# Designing a minibinder against a 2Fe-2S ferredoxin-type protein

The target is a 2Fe-2S ferredoxin-type domain-containing protein from Cytophagales, possibly just one domain of it.

Target sequence: MPTLTVQNLPAASAVPVPAGTTLLAALQAAGHDWMHACGAKGRCTTCRLLVTSGLEALTPPTAAELRYRAAGRLLETERLTCQARLPEGHITGRVPVALQLPHVQYSAE

Starting binder: GEEWLQEVRKIEKKFQKELSEKIDKLEEKTDNILEIEDFTDKNGLEFLEGLQNGKSPEEVYEKYMKKLDKFIKEMLSS

Here is the predicted structure of the unmutated complex.
Amino acid sequence: MPTLTVQNLPAASAVPVPAGTTLLAALQAAGHDWMHACGAKGRCTTCRLLVTSGLEALTPPTAAELRYRAAGRLLETERLTCQARLPEGHITGRVPVALQLPHVQYSAE
Amino acid sequence: GEEWLQEVRKIEKKFQKELSEKIDKLEEKTDNILEIEDFTDKNGLEFLEGLQNGKSPEEVYEKYMKKLDKFIKEMLSS
Repeated sequence: MPTLTVQNLPAASAVPVPAGTTLLAALQAAGHDWMHACGAKGRCTTCRLLVTSGLEALTPPTAAELRYRAAGRLLETERLTCQARLPEGHITGRVPVALQLPHVQYSAE
Repeated sequence: GEEWLQEVRKIEKKFQKELSEKIDKLEEKTDNILEIEDFTDKNGLEFLEGLQNGKSPEEVYEKYMKKLDKFIKEMLSS
């Protein structure tokens, strides 16, 4: 079972990411509030995750992600959680400060 | 806290649905993907920033839906 750990979420436990599901869908199924203003269509960067380890295990960037990188709106270490899938392995990441929801208490670790 | 969270989730879902539907229709009428992506990203980030700054969810929703309607009119009239 592929897994994702978001290091700065409350109770940061490994989230199961079934093959074929997006990171966003897996986070939502685990009960995490995650910003996705465009409705998970790859039309915004509000769902982005800073990937701190295991970036190479994710599916290749989509055309939308590459366009946002070219526009300077998405770093090469960031992925859109509505676009990225994890076929196998384990990744870690963090919610960028700019995308943190005001009702969620984020941790340093 | 709990009432604010429920209101934020309600307004966010409404915003996402309306944004998605209107942008899908716009994309059927124009191939200007870069301007659309630029607008939708900026609009979504501003929506989130409004919530982070303590604005009411309804106030943020109304503001950014007006911006969306204006953007669509501009894209279709050019």

All structures and binding changes here are computed predictions, and none has been confirmed by measurement.

## Trial 1

What does Arg9Lys + Gln16Glu + Asp38Glu do to the starting binder?

Predicted binding hardly changes, so the start remains the best design so far. In helix 1, Lys9 loses arginine's salt bridge to target Asp33, and Glu16 gives up hydrogen bonds to target His36. In helix 2, Glu38 keeps the salt bridge to target Arg73. The lost bonds appear dispensable here.

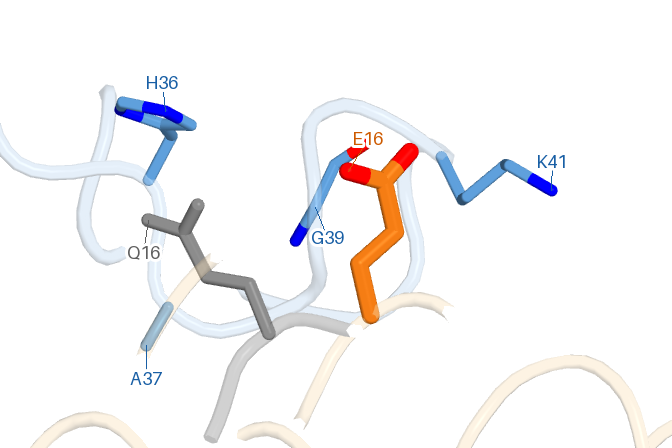
Gln16Glu near target His36, Ala37, Gly39 and Lys41, with the old side chain gray, the new one orange and target residues blue. Each close-up shows one of several predicted models, with close polar atoms joined by dashes; the text goes by what most predictions agree on, which may be fewer bonds.

## Trial 2

How does Phe15Leu + Phe47Pro fare?

The modelled interface deteriorates, and the pair is dropped. Phe15 rested on target Ala37 and Phe47 on target Met35, but neither replacement makes steady contact. Proline also lacks the backbone NH that a helix needs, so it may distort helix 2.

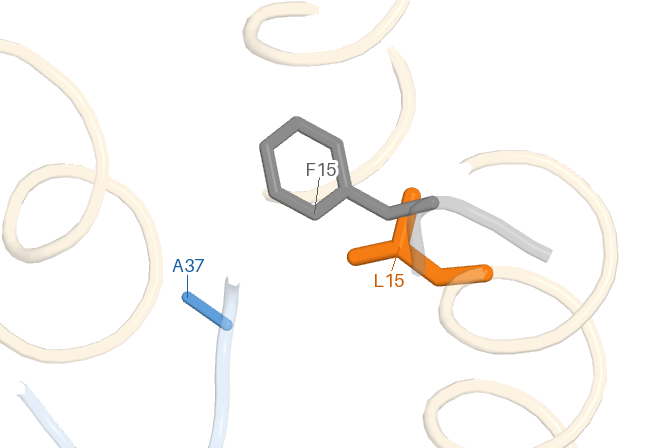
Phe15Leu beside target Ala37.

## Trial 3

What follows from Gln16Asn + Leu34Glu + Glu37Gln?

Predicted binding is about level, and the start stays. Asn16 loses the bonds to target His36, and Glu34 only grazes target Arg67, where leucine packed. Gln37 trades a salt bridge with Arg67 for hydrogen bonds to it and to the target's Gly42 backbone, which may compensate.

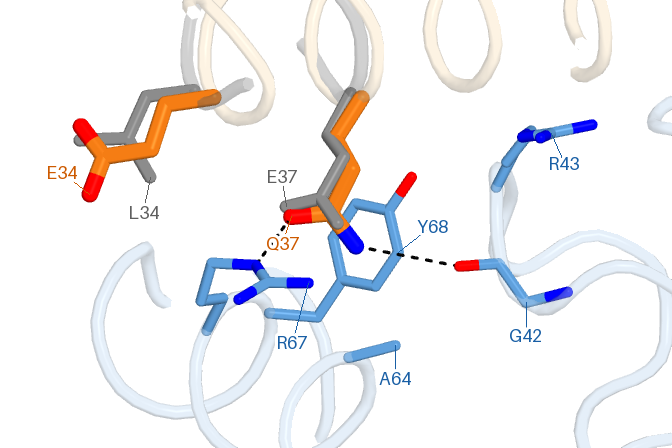
Glu37Gln and Leu34Glu among target Gly42, Arg43, Ala64, Arg67 and Tyr68.

## Trial 4

What is the effect of Glu12Arg + Glu37Ala + Asp41Glu?

The variant is a poorer predicted binder and is set aside. Its placement is too uncertain to read new contacts. Previously, Glu37 engaged target Arg67 and Tyr68, while Asp41 hydrogen-bonded to target Thr45 and paired with target Arg73. Truncating one acid and lengthening the other may disrupt this network, though Arg12 could contribute.

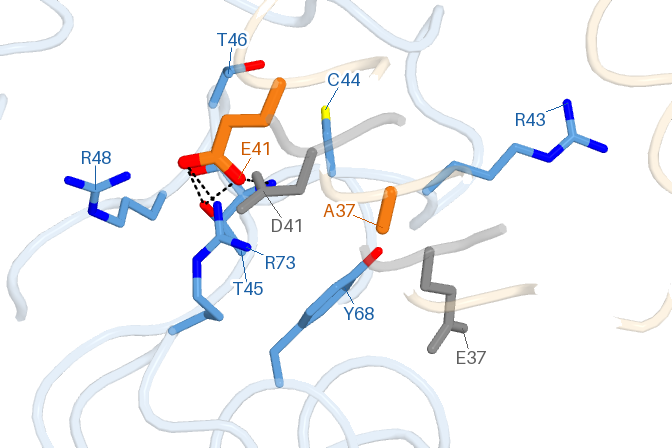
Asp41Glu and Glu37Ala near target Arg43, Cys44, Thr45, Thr46, Arg48, Tyr68 and Arg73.

## Trial 5

Where does Ile23Asn + Gln52Thr lead?

No real change in binding is expected, and neither mutation is kept. Asn23 loses isoleucine's packing on target Arg43, and the shorter Thr52 misses the backbone of target Ala98 and Gln100. The binder shifts, and new helix 1 contacts along target Leu101 to His103 may offset the losses.

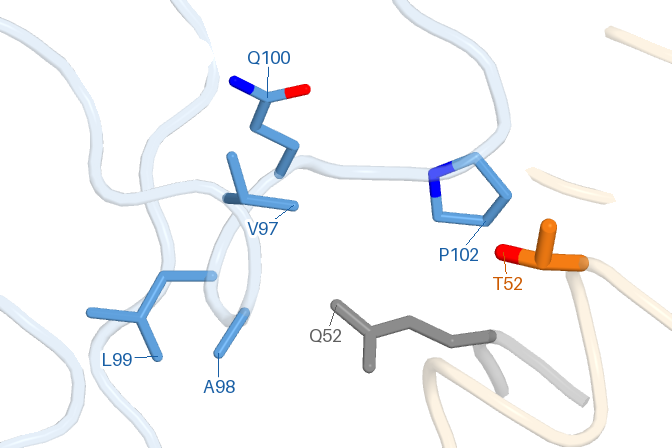
Gln52Thr beside target Val97, Ala98, Leu99, Gln100 and Pro102.

## Trial 6

How does Glu27Asp + Leu34Val compare with the start?

The two are predicted to bind similarly, so the start stands. Asp27 preserves the salt bridge to target Arg43 despite being shorter. Val34 mostly withdraws from target Arg67, suggesting, as in trial 3, that leucine's packing there is not essential.

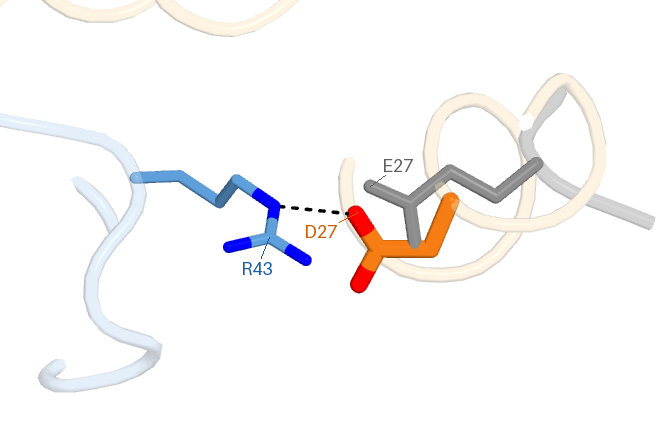
Glu27Asp beside target Arg43.

## Trial 7

What happens with Gln16Leu + Asp41Leu + Gln52Met?

The set is expected to hurt badly and is discarded. No reliable placement emerges, so the explanation rests on the old contacts: all three residues hydrogen-bonded to the target, and their hydrophobic replacements cannot do likewise. Since positions 16 and 52 have tolerated losing those bonds, Asp41 is the leading suspect.

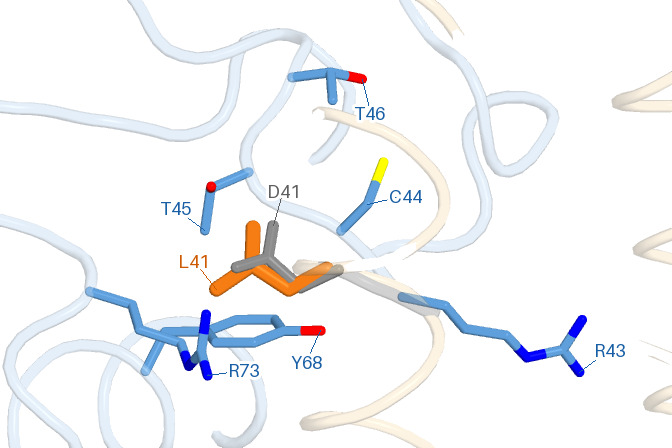
Asp41Leu, with the variant laid onto the earlier design's pose, near target Arg43, Cys44, Thr45, Thr46, Tyr68 and Arg73.

## Trial 8

What comes of Gln16Glu + Ile23Met + Glu27Ala?

The modelled interface is about as good as before, leaving the start in place. Glu16 hydrogen-bonds to target His36 this time. Met23 and Ala27 largely let go of target Arg43, while binder Asp24 gains a salt bridge to target Lys41, perhaps making up the difference.

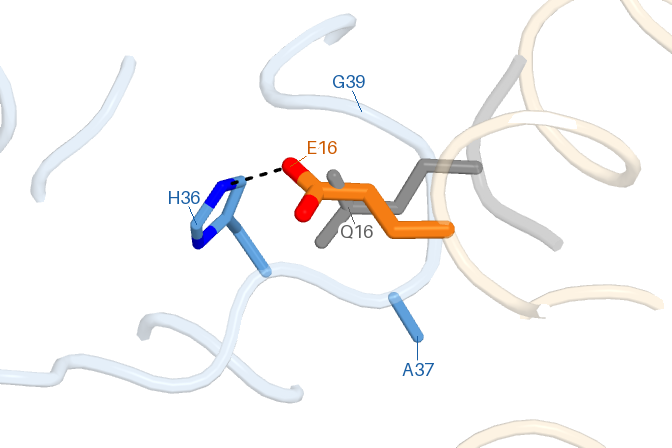
Gln16Glu beside target His36, Ala37 and Gly39.

## Trial 9

What does Arg9Leu + Ser20Asp + Leu51Lys do?

Predicted binding weakens, and the mutations are left behind. Leu9 loses the salt bridge to target Asp33, but so did lysine in trial 1 without apparent cost. Asp20 gains a salt bridge to target Arg43, and Lys51 packs on target Met35. Binder Trp4 and Phe15 lose some packing, yet the contacts do not clearly explain the decline.

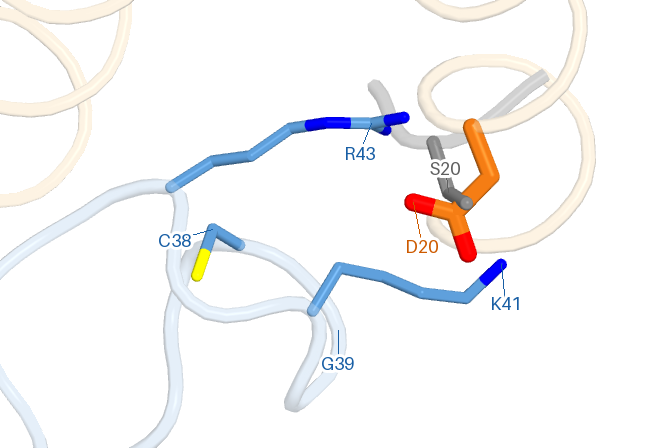
Ser20Asp near target Cys38, Gly39, Lys41 and Arg43.

## Trial 10

How does the binder respond to Glu12Lys + Gln16Glu + Thr30Val?

The modelled interface improves greatly, making this the best design so far. Glu12 only brushed the target. Lys12 forms a salt bridge with target Asp33, taking over from binder Arg9, hydrogen-bonds to the target's Trp34 backbone and lays its aliphatic stem on target Met35 and Leu101.

Glu16 retains a bond to the target's His36 backbone, and loop position 30 makes no steady contact before or after. Lys12 is the likeliest contributor, since it brings a complementary charge and packing, but no variant isolates it.

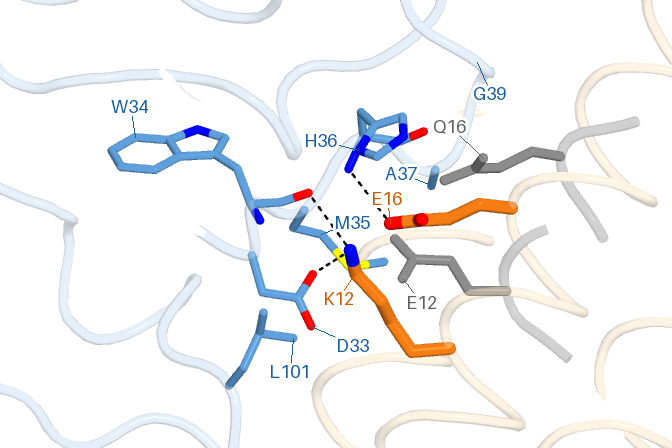
Gln16Glu and Glu12Lys among target Asp33, Trp34, Met35, His36, Ala37, Gly39 and Leu101.

## Trial 11

Starting from the trial 10 design, what does Ser20Ile + Ile33Gln do?

It gives a much poorer predicted binder and is not kept. Ile20 packs on target Gly39, where serine sat lightly, and may crowd that loop. Ile33, in helix 2, lay against target Arg43 and Arg67, whose stems offer nonpolar surface. Polar Gln33 gives up most of that contact.

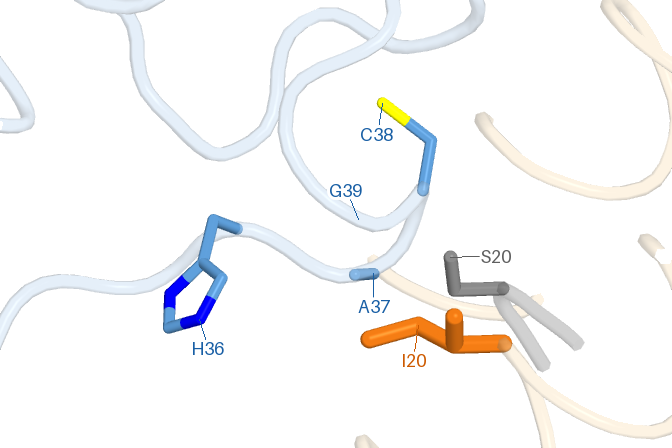
Ser20Ile beside target His36, Ala37, Cys38 and Gly39.

## Trial 12

What about Val8Gln + Ile33Asp?

Predicted binding falls sharply, so the trial 10 design stays. Gln8 loses valine's packing on target Pro102. Asp33 in the binder gains a salt bridge to target Arg43, but binder Lys12 loses its hold on target Asp33 and Met35. An added charge pair apparently cannot make up for the disturbance along helix 1.

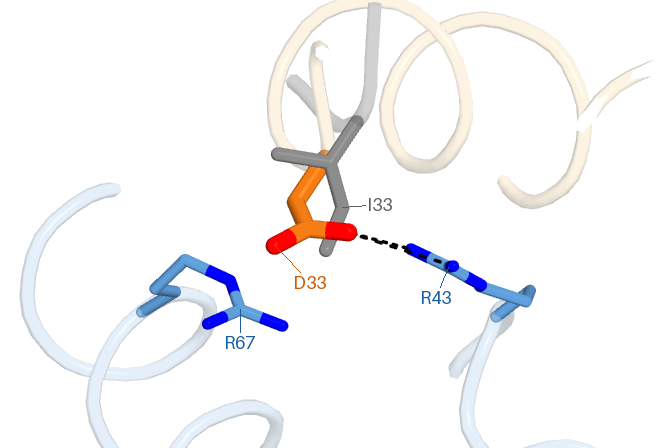
Ile33Asp between target Arg43 and Arg67.

## Trial 13

How does Leu19Val + Ser20Phe + Gln52Ile turn out?

The modelled interface deteriorates severely, and all three are dropped. Val19 falls short of target Ala37, and bulky Phe20 packs on Ala37 and Cys38 of that loop. Ile52 cannot repeat glutamine's bonds to the target's Ala98 and Gln100 backbone. Binder Lys12 also loses its bond to target Trp34, so Phe20 may be displacing helix 1.

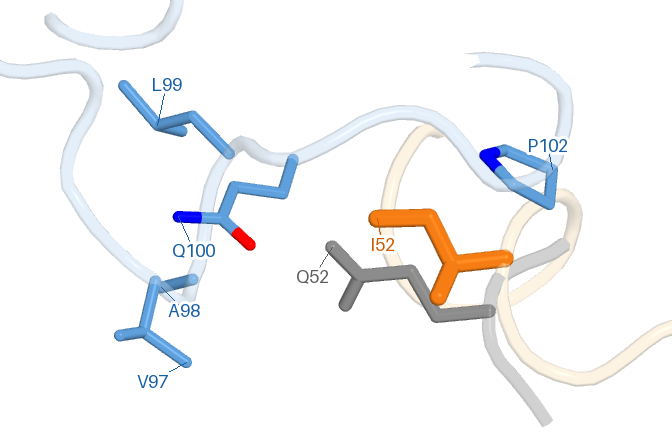
Gln52Ile beside target Val97, Ala98, Leu99, Gln100 and Pro102.

## Trial 14

What results from Val8Ala + Thr40Ser?

The pair is expected to help and is carried forward. Ala8 keeps only a glancing contact with target Pro102. Ser40 packs on target Arg43 as threonine did and adds a hydrogen bond to its backbone. Smaller side chains may let the helices settle better, though the credit cannot be divided.

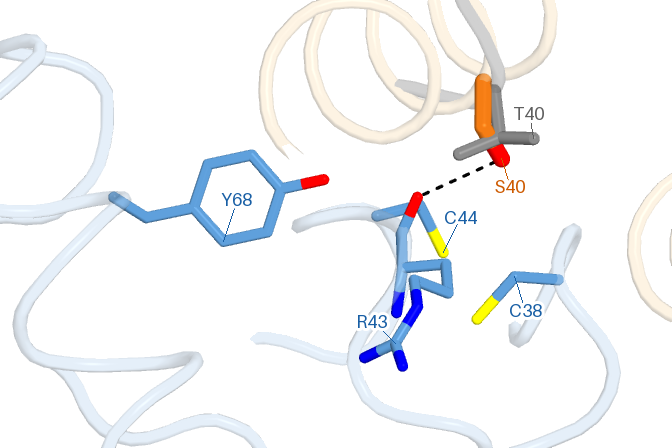
Thr40Ser near target Cys38, Arg43, Cys44 and Tyr68.

## Trial 15

On the trial 14 design, what does Leu19Asn + Glu27Ala + Asn53Gln do?

The result is a better predicted binder and becomes the best design so far. Asn19 replaces leucine's packing on target Ala37 with a hydrogen bond to its backbone, plausibly a good match for an exposed loop. Ala27 surrenders the salt bridge to target Arg43, which binder Asp24 picks up. Position 53 has no steady contact either way.

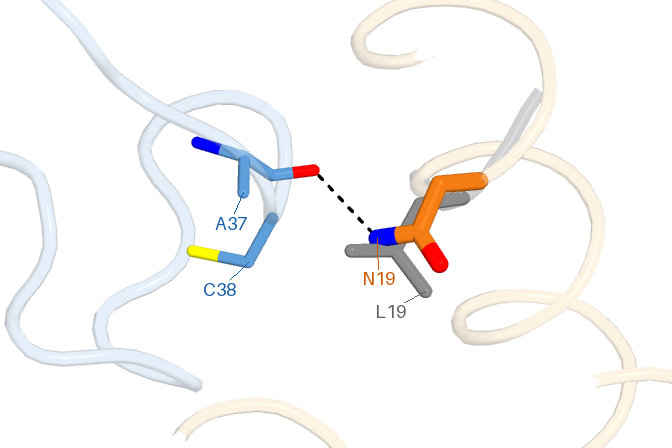
Leu19Asn beside target Ala37 and Cys38.

## Trial 16

What is the outcome of Leu5Thr + Ile33Gln + Asp41Leu?

Binding is expected to suffer greatly, so the trial 15 design stays. Thr5 keeps contact with target His103 but loses Pro102, and Gln33 loses isoleucine's faint touch on target Arg67. Leu41 still packs in place but cannot hydrogen-bond to target Thr45 or pair with target Arg73. Binder Glu37 also loosens, suggesting a wider weakening along helix 2.

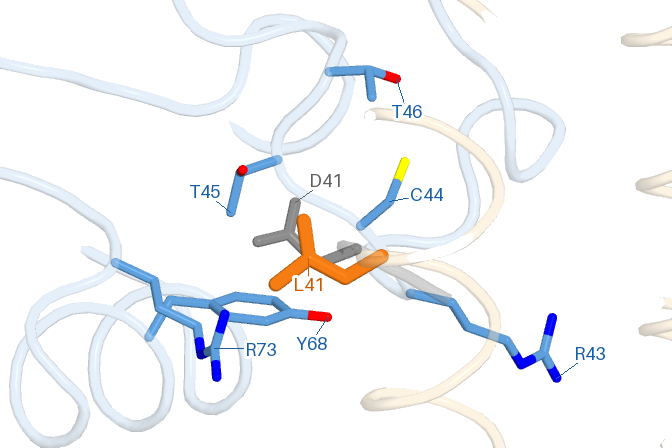
Asp41Leu among target Arg43, Cys44, Thr45, Thr46, Tyr68 and Arg73.

## What this target wants from a binder

The best design overall comes from trial 15. It is a far better predicted binder than the start, with a confidently modelled interface, and carries Val8Ala + Glu12Lys + Gln16Glu + Leu19Asn + Glu27Ala + Thr30Val + Thr40Ser + Asn53Gln.

Final binder: GEEWLQEARKIKKKFEKENSEKIDKLAEKVDNILEIEDFSDKNGLEFLEGLQQGKSPEEVYEKYMKKLDKFIKEMLSS

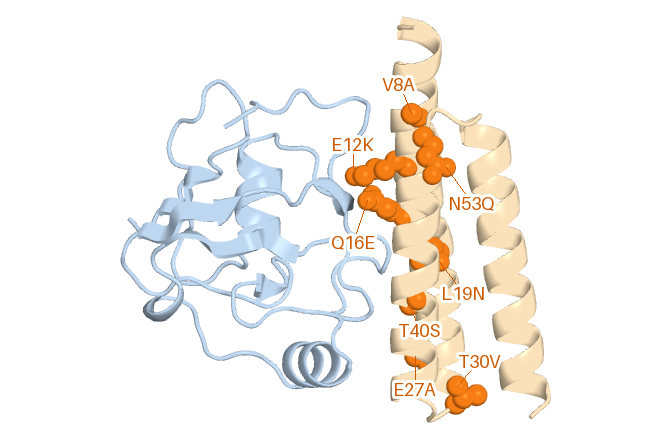
The whole final complex, with the target pale blue, the binder pale orange and side chains that differ from the start as orange spheres.

On helix 1, the predictions favor lysine at 12, reaching target Asp33, Trp34 and Met35. They also favor polar groups at 16 and 19 for the target's His36 and Ala37 backbone, a small serine at 20, and an acid at 24 for target Lys41 and Arg43.

On helix 2, they favor aspartate at 41 for target Thr45 and Arg73, supported by an acid at 38. Glutamate or glutamine at 37 suits target Arg67 and Tyr68, and serine at 40 suits the target's Arg43 backbone. Nonpolar Leu45, Phe47 and Leu48 cover target Thr46, Met35 and Leu99, while Gln52 bonds to the nearby target backbone.

The predictions argue against replacing Asp41, putting bulk or charge at 20, making Ile33 polar, or placing proline within helix 2. Each was tried only alongside other mutations, so these cautions remain inferences.